The target is a dehydratase from Pseudomonadota, possibly a single domain of it: MNEELYEEIQVGFHLPAFQAPPVSRQALAIYCGASGDHNPIHVDIDFAKSAGLDDVIAHGMLVMAYAGRMLTNWMPQSSIKNFDIRFLNMTEIGEKICSNGVVREKFIEANQKFLVVEVLAKGQDGLSKLSGSATLSFP

The starting binder is an antibody Fv: VH: QVKLQQSGAEFVKAGASVKLSCKTSGYSITKLSMHWVKQSPGQGLEWIGEIISKYDFINYNQKFKGKATLTVDKSSSTAYMHLNSLTSEDSAVYYCTSRKPKSFSWGQGTTVTVSS VL: DIELTQSPLSLPVSLGDQASISCTSSQSVVDGESSDFVHWYLQKPGQSPKLLIYTVTINYSGVPDRFSGSGSGTDFTLKISRVEAADLGIYFCSQTFPFPETFGGGTKLEIK

A model of the two together, with the target as the first chain:
């Protein structure tokens, strides 16, 4: 299935987008426990306000996980050979984050087929949340 | 409140370059996503690109790569857009617009008129 | 690139009329899902665009309740329940995802 897809993919191809549900306080509390990132900026509104914010903010790694889900919705997790991003704007409570990928490079190395995908995640008001790249292998 | 003050009108010859400025006040320019938009007579609005100076991040509309260059001078709190190799098609009003969560601000626009 | 098509291009009205402006995108942002990345602006003569509605339905700060936005998929609408003189100008829809961001061609709201 994906072998025939690889030959048809052109540079500039857009992966199917992924839109995450709105960021909730409950989701951040669950993620805080599951990830071990206990920074109070994510769950304690009094602490967030003392740091100059209006409210708690999402974990950067949660937003990266949304971008990763865009990739795994398209290709198996095992095909992701590199996933490297940098965080841009903070993500607030209630934001819907949408991720998309654009194929920037195709190459073959040691008889293995690869794509390089440029990754971007944005909030619904047009603020960029992260950017980076992923390298995907094809059989 | 974010305030954006753009530089004055430009009257330039085809083939020349121009550097437009957008001075930010009331908020740190390093905490903003600064965008530029072109408004051509009869062609509406076109998004040129985005710069987030805190992260050295620049994202261009592919149509404007090579035409426009976005920079920020943090010490003067001023964003710049350099337009090269001007033609009559570059005659337009250019806006800077800044974004932060739930807040959009627009400059007053700079008219660029390119003569042959 | 996503193309946004506005209708009508010109909308003559009398003060107090209801007005409705359409924006159609060339494709949905996410397959068959509501697009939350569509926004509306008003540009009055000699002024920069001002945000009216963001995320399809939410009035920006200071925007009166007579403005309302609706839509999903590829079809979006801005409604003005009672047109006032201050509402005259050119209305643009825009989308902010995916790249590049794009704008509709504009709808001029004007008095007969």
């Amino acid at each position: 299935m994906n072998e025939e897809l690889y030959e048809e993919i052109q540079v500039g191809f857009h992966l199917p987008a992924f839109q995450a549900p709105p960021v909730s306080r409950q989701a951040l509390a669950i993620y805080c426990g599951a990830s071990g990132d206990h920074n109070p900026i994510h769950v304690d509104i009094d602490f967030a306000k003392s740091a100059g914010l209006d409210d708690v903010i999402a974990h950067g790694m949660l937003v990266m996980a949304y971008a990763g889900r865009m990739l795994t919705n398209w290709m198996p997790q095992s095909s992701i050979k590199n996933f490297d991003i940098r965080f841009l704007n903070m993500t607030e409570i209630g934001e819907k984050i949408c991720s998309n990928g654009v194929v920037r490079e195709k190459f073959i190395e040691a008889n293995q087929k690869f794509l390089v995908v440029e990754v971007l995640a944005k909030g619904q008001d047009g603020l960029s949340k992260l950017s980076g790249s992923a390298t995907l292998s094809f059989p | 409140q974010v305030k954006l003050q753009q530089s004055g009108a430009e009257f330039v010859k085809a083939g020349a370059s121009v550097k437009l400025s957008c001075k930010t006040s009331g908020y740190s320019i390093t905490k903003l996503s600064m965008h530029w938009v072109k408004q051509s007579p009869g062609q509406g609005l076109e998004w040129i690109g985005e710069i987030i100076s805190k992260y050295d991040f620049i994202n261009y509309n592919q149509k404007f790569k090579g035409k426009a260059t976005l920079t920020v001078d943090k010490s003067s709190s001023t964003a710049y857009m350099h337009l090269n190799s001007l033609t009559s098609e570059d005659s337009a009003v250019y806006y800077c617009t800044s974004r932060k969560p739930k807040s959009f601000s627009w400059g007053q626009g700079t008219t660029v008129t390119v003569s042959s | 690139d996503i193309e946004l098509t506005q209708s009508p291009l010109s909308l003559p009205v009398s003060l107090g009329d209801q007005a409705s402006i359409s924006c159609t995108s060339s494709q949905s942002v996410v397959d068959g899902e509501s697009s939350d990345f569509v926004h509306w602006y008003l540009q009055k003569p000699g002024q920069s665009p001002k945000l009216l509605i963001y995320t399809v339905t939410i009035n920006y700060s200071g925007v009166p309740d007579r403005f309302s936005g609706s839509g999903s998929g590829t079809d979006f609408t801005l409604k003005i329940s009672r047109v006032e003189a201050a509402d005259l100008g050119i209305y643009f829809c825009s989308q902010t995802f995916p790249f590049p961001e794009t704008f509709g061609g504009g709808t001029k709201l004007e008095i007969k």

The site spans target strands carrying R86, C98, N100, L120, K122 and S131, and neighboring loops that include Q19, L88 to K96, and G123 to S128. Numbering runs sequentially along each chain. Binder residues are marked heavy-chain or light-chain; all others belong to the target. Structures and binding effects alike are computed, not measured. Each round mutates the incumbent, the best design so far.

Heavy-chain F57, in CDR-H2, rests against L88 and S131. What does F57N do? It is expected to hurt binding. Asparagine still touches L88 and hydrogen-bonds to S131, but probably covers this partly greasy patch less well than a ring.

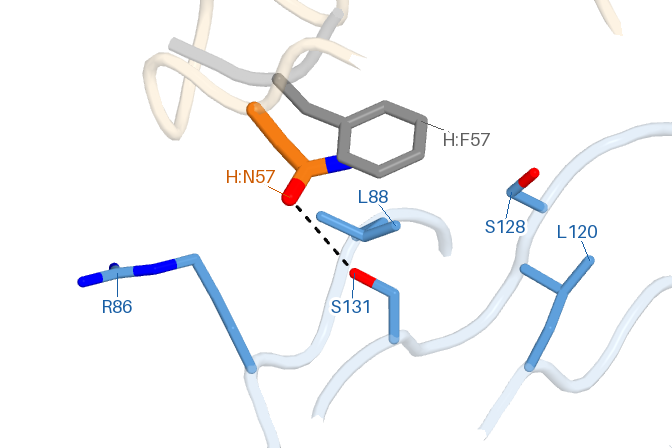
Heavy-chain F57N near L88 and S131, with the old side chain gray, the new one orange and target residues blue. Dashes in these pictures mark polar contacts in a single prediction; the description keeps to bonds found in a majority of the models.

Light-chain D36, in CDR-L1, forms a salt bridge with K96, while light-chain F97, in CDR-L3, lies across A17, C98, S99, N100 and K122. How does D36S/F97L fare? The pair is expected to hurt. Serine loses K96, and leucine misses A17 and S99; either loss could be responsible.

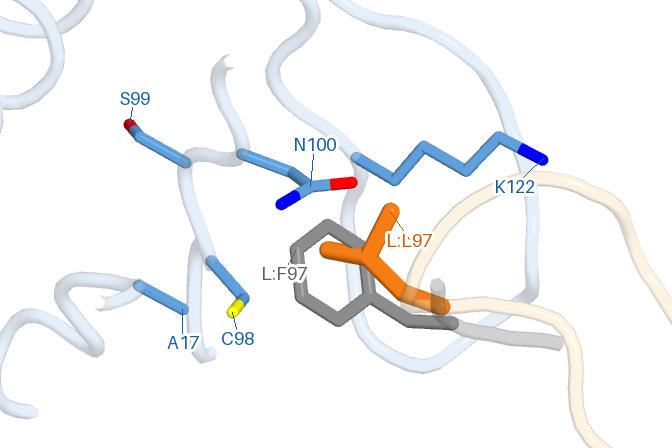
Light-chain F97L beside A17, C98 and N100.

What about heavy-chain K100A with light-chain D36N, replacing a CDR-H3 lysine that grazes L127 and the aspartate paired with K96? This is expected to hurt. Alanine still grazes L127, but neutral asparagine makes no lasting contact. The lost salt bridge is the likelier cause, though it is not tested alone.

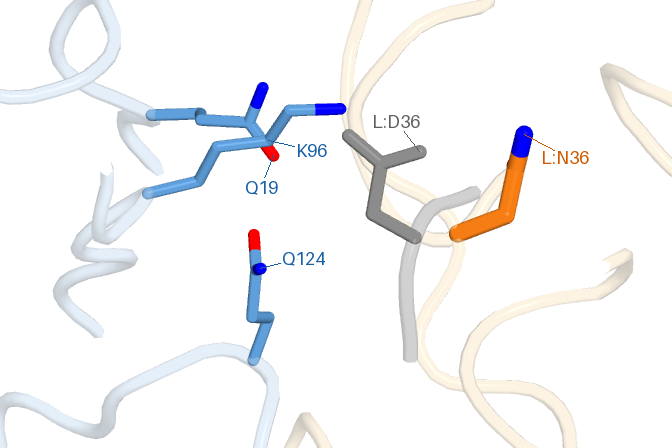
Light-chain D36N near K96 and Q124.

Heavy-chain I52, in CDR-H2, leans on L88. What follows from I52E? It is expected to help, and becomes the incumbent. Glutamate hydrogen-bonds to N89 and S128, including the latter's backbone, and touches L127. Heavy-chain E50 also gains a salt bridge with K122, while heavy-chain R99 no longer crowds that like charge. Better polar pairing probably explains the gain.

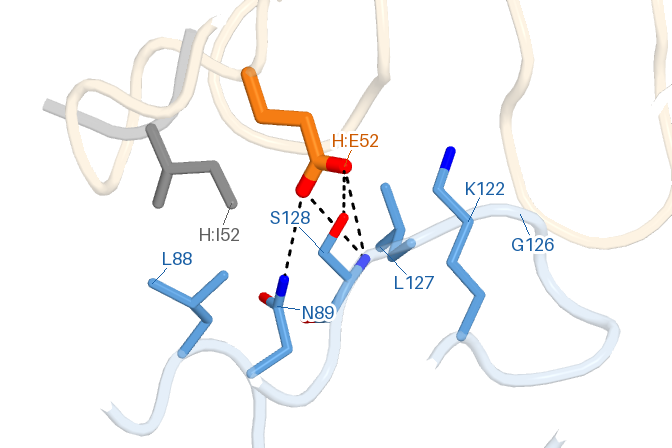
Heavy-chain I52E among L88, N89, L127 and S128.

Heavy-chain S33, in CDR-H1, brushes G126 and L127, and light-chain S34, in CDR-L1, hydrogen-bonds to Q19. How do heavy-chain S33Y and light-chain S34G do together? They are expected to hurt badly. The binder cannot be placed reliably, so its contacts offer no explanation, although tyrosine may be too bulky here.

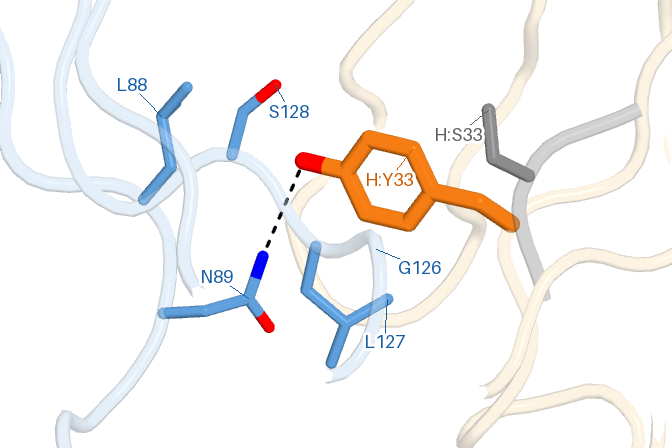
Heavy-chain S33Y near G126 and L127.

Heavy-chain K54, in CDR-H2, has no lasting contact with the target. Does K54F matter? It is expected to hurt severely. Phenylalanine makes no lasting contact either, leaving the result unexplained.

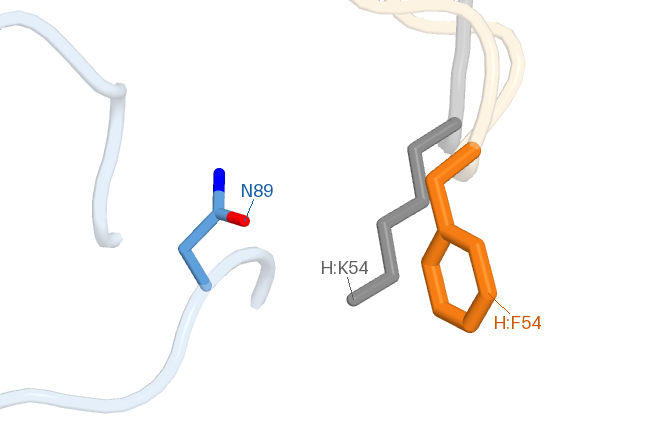
Heavy-chain K54F near N89.

Heavy-chain E50, in CDR-H2, now pairs with K122. What is the effect of E50Q? It is expected to hurt greatly. Glutamine has nearly the same shape and hydrogen-bonds to K122, so the missing negative charge is probably what counts.

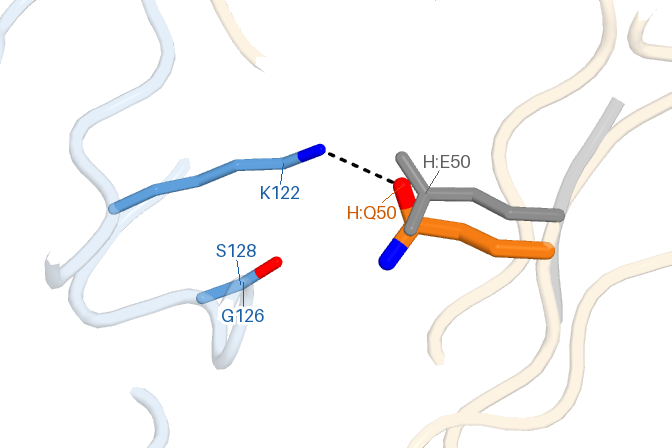
Heavy-chain E50Q beside K122 and S128.

Heavy-chain E52 bonds to N89 and S128, and light-chain S34 to Q19. What comes of heavy-chain E52I with light-chain S34G? The combination is expected to hurt. Isoleucine returns to L88, the K122 salt bridge disappears, and glycine loses Q19. Undoing the earlier gain could account for this. Glycine also leaves the binder in place here, casting more suspicion on the earlier heavy-chain S33Y.

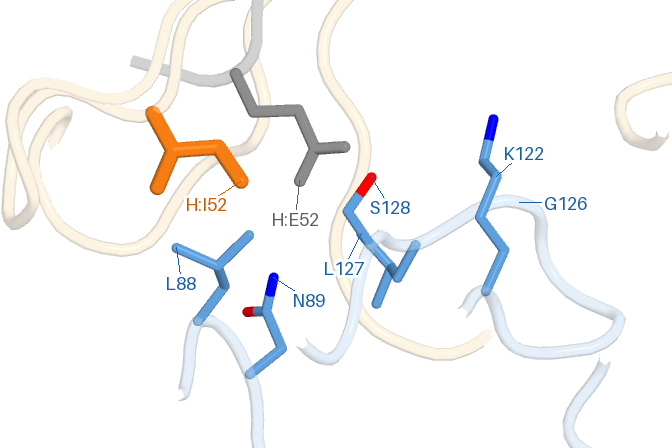
Heavy-chain E52I among L88, N89, K122 and S128.

What if light-chain S34R alone replaces the serine bonded to Q19? Little change is expected, and the incumbent stays. Arginine only skims Q19, suggesting that the hydrogen bond is dispensable.

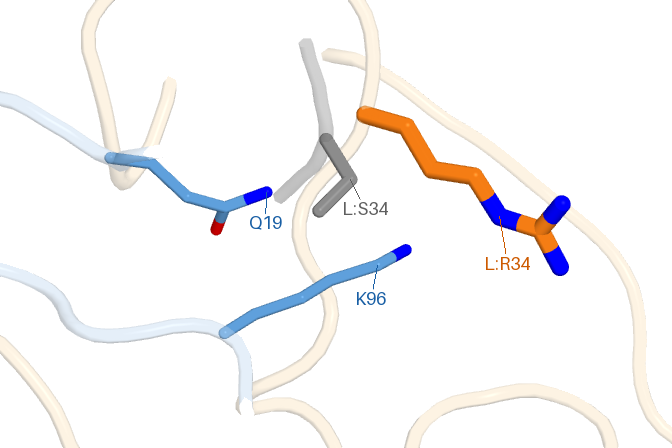
Light-chain S34R near Q19 and K96.

In CDR-H2, heavy-chain Y55 touches L88 and N89 and makes hydrogen bonds involving backbone atoms with R86 and L88. Heavy-chain F57 covers L88, L120, S128 and S131. Where does Y55M/F57T lead? It is expected to hurt sharply. No dependable binding arrangement emerges; the rings plausibly anchor this side, but their shares cannot be separated.

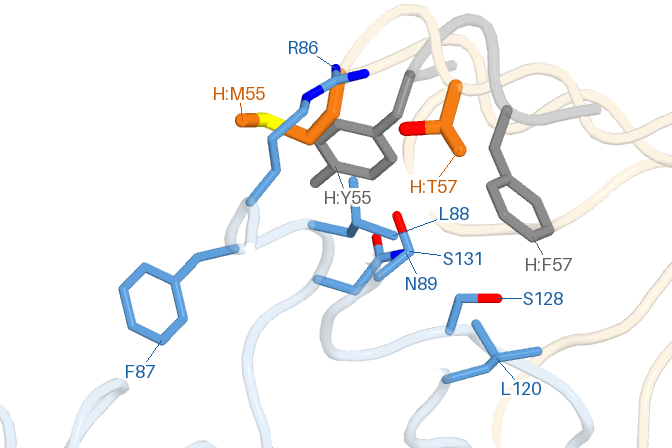
Heavy-chain Y55M/F57T near R86, L88, N89 and S131.

Heavy-chain P101, in CDR-H3, touches D125, and light-chain P98, in CDR-L3, touches N100. What do heavy-chain P101R and light-chain P98Q bring? They are expected to help, and both join the incumbent. Arginine forms salt bridges with E92, E95 and D125, while glutamine meets H14. A positive charge amid acidic residues is an appealing explanation, though either mutation may contribute.

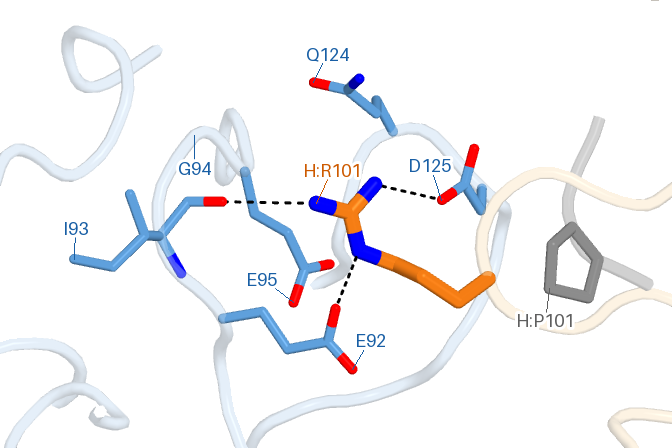
Heavy-chain P101R among E92, E95 and D125.

Light-chain S34 now only brushes Q19, and light-chain T96, in CDR-L3, has no persistent contact. What happens with S34D/T96V? This pair is expected to help, and is carried forward. Valine settles against Q124, and aspartate grazes Q19 and K96. Added packing or attraction to the lysine could underlie the gain.

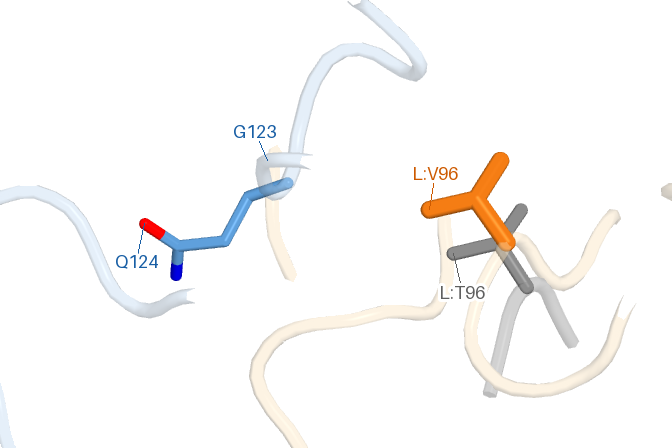
Light-chain T96V beside G123 and Q124.

Light-chain T55, in CDR-L2, sits against Q124. Light-chain F97 touches A17 and C98, its backbone bonded to N100. How does T55P/F97D compare? It is expected to hurt. Proline scarcely reaches Q124, while aspartate keeps C98 and N100 but trades A17 for a hydrogen bond to Q19. Reduced packing at either position may be the cost.

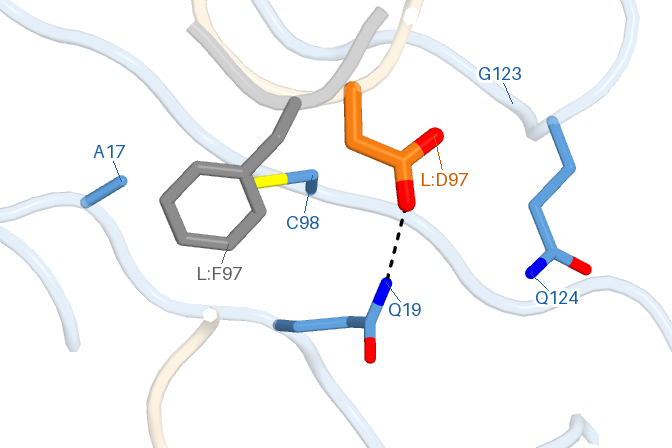
Light-chain F97D near A17, Q19 and C98.

Heavy-chain K100 skims D125 and L127, while light-chain F37, in CDR-L1, nestles among Q19, K96, C98 and Q124. What results from heavy-chain K100R with light-chain F37T? Together they are expected to hurt. Arginine holds no contact and threonine merely grazes Q19. Losing the ring's broad coverage seems the likelier cause.

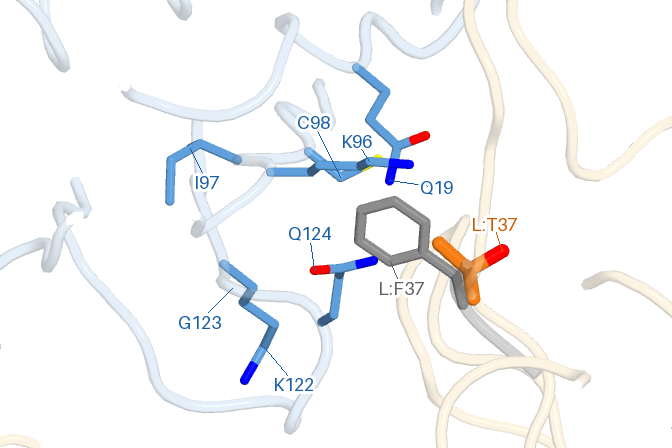
Light-chain F37T among Q19, K96, C98 and Q124.

And light-chain F97H alone, changing the ring that meets A17, C98 and N100? It is expected to make little difference, so phenylalanine stays. Histidine retains C98 and the backbone bond to N100. A17 contact thus looks dispensable, and is a weak explanation for the earlier setbacks at this position.

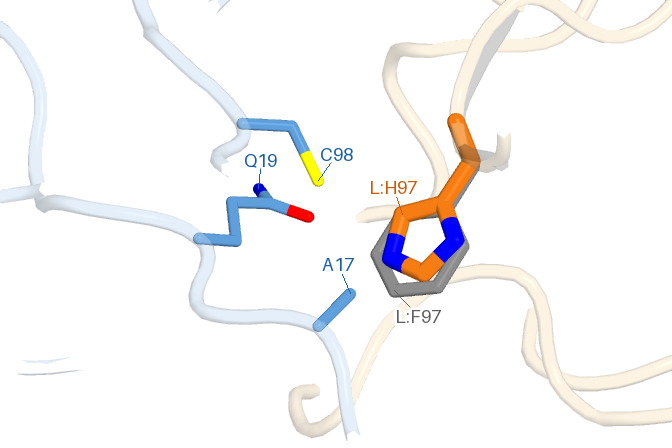
Light-chain F97H near A17, Q19 and C98.

Heavy-chain F57 currently spans R86, L88, S128 and S131, and light-chain F97 still meets A17, C98 and N100. What does heavy-chain F57P with light-chain F97R do? It is expected to hurt. Arginine keeps C98 and N100 and bonds to Q19. Proline loses both target serines, and neighboring hydrogen bonds to R86 and L88 vanish. It may distort CDR-H2, though arginine could share the blame.

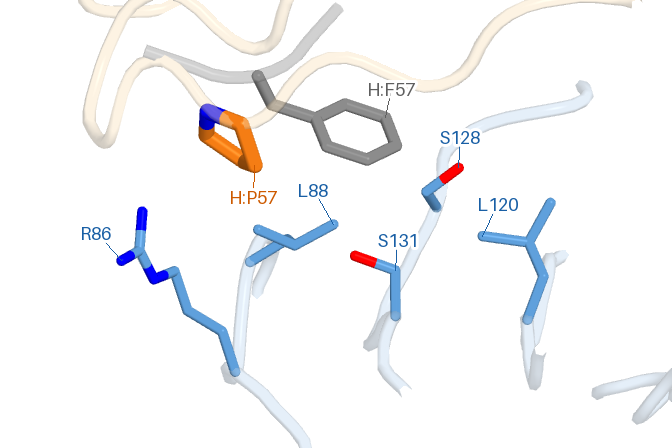
Heavy-chain F57P beside R86, L88, S128 and S131.

Heavy-chain S33 lightly touches L127, as light-chain D34 does Q19 and K96. How do heavy-chain S33D and light-chain D34L fare? They are expected to leave binding about the same, and neither is kept. The new aspartate presses against L127, leucine makes no lasting contact, and heavy-chain R101 loses E92. Gains and losses may cancel, or these positions may simply tolerate both residues.

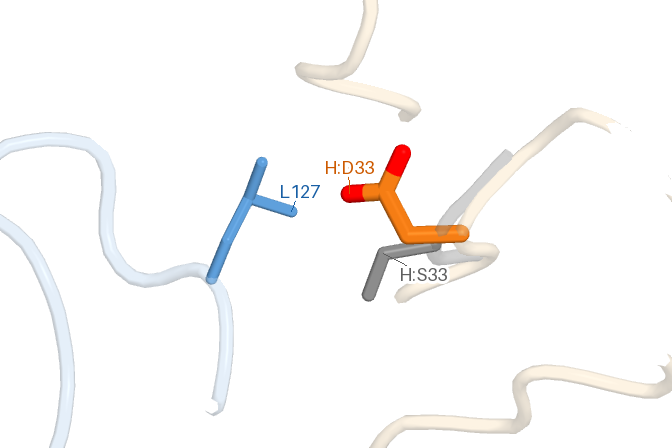
Heavy-chain S33D beside L127.

The best design carries heavy-chain I52E/P101R and light-chain S34D/T96V/P98Q. Its interface is modelled with confidence, and it is predicted to bind far better than the start.

Its sequences are: VH: QVKLQQSGAEFVKAGASVKLSCKTSGYSITKLSMHWVKQSPGQGLEWIGEIESKYDFINYNQKFKGKATLTVDKSSSTAYMHLNSLTSEDSAVYYCTSRKRKSFSWGQGTTVTVSS VL: DIELTQSPLSLPVSLGDQASISCTSSQSVVDGEDSDFVHWYLQKPGQSPKLLIYTVTINYSGVPDRFSGSGSGTDFTLKISRVEAADLGIYFCSQVFQFPETFGGGTKLEIK

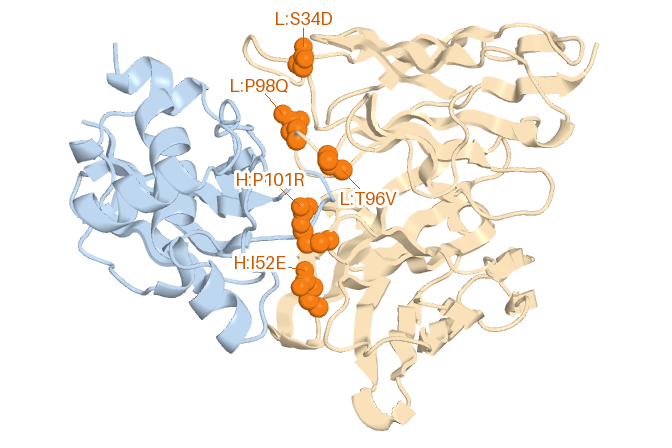
The whole final complex, with the target pale blue, the binder pale orange and side chains that differ from the start as orange spheres.

Against this target, the predictions favor matched charges flanked by aromatic rings. The clearest preferences are heavy-chain E50 facing K122, heavy-chain E52 reaching N89, and heavy-chain F57 covering L88 and S131. Paired mutations also support heavy-chain R101 among E92, E95 and D125, heavy-chain Y55 over L88, light-chain D36 opposite K96, and light-chain F37 and V96 against Q124. Light-chain Q98, near H14, accompanies one gain. Light-chain position 97 accepts phenylalanine or histidine over C98, and light-chain position 34 appears fairly permissive.

The predictions disfavor neutralizing the acids that face K122 and K96, shrinking the interface rings, and placing phenylalanine at heavy-chain position 54 or, less certainly, tyrosine at heavy-chain position 33.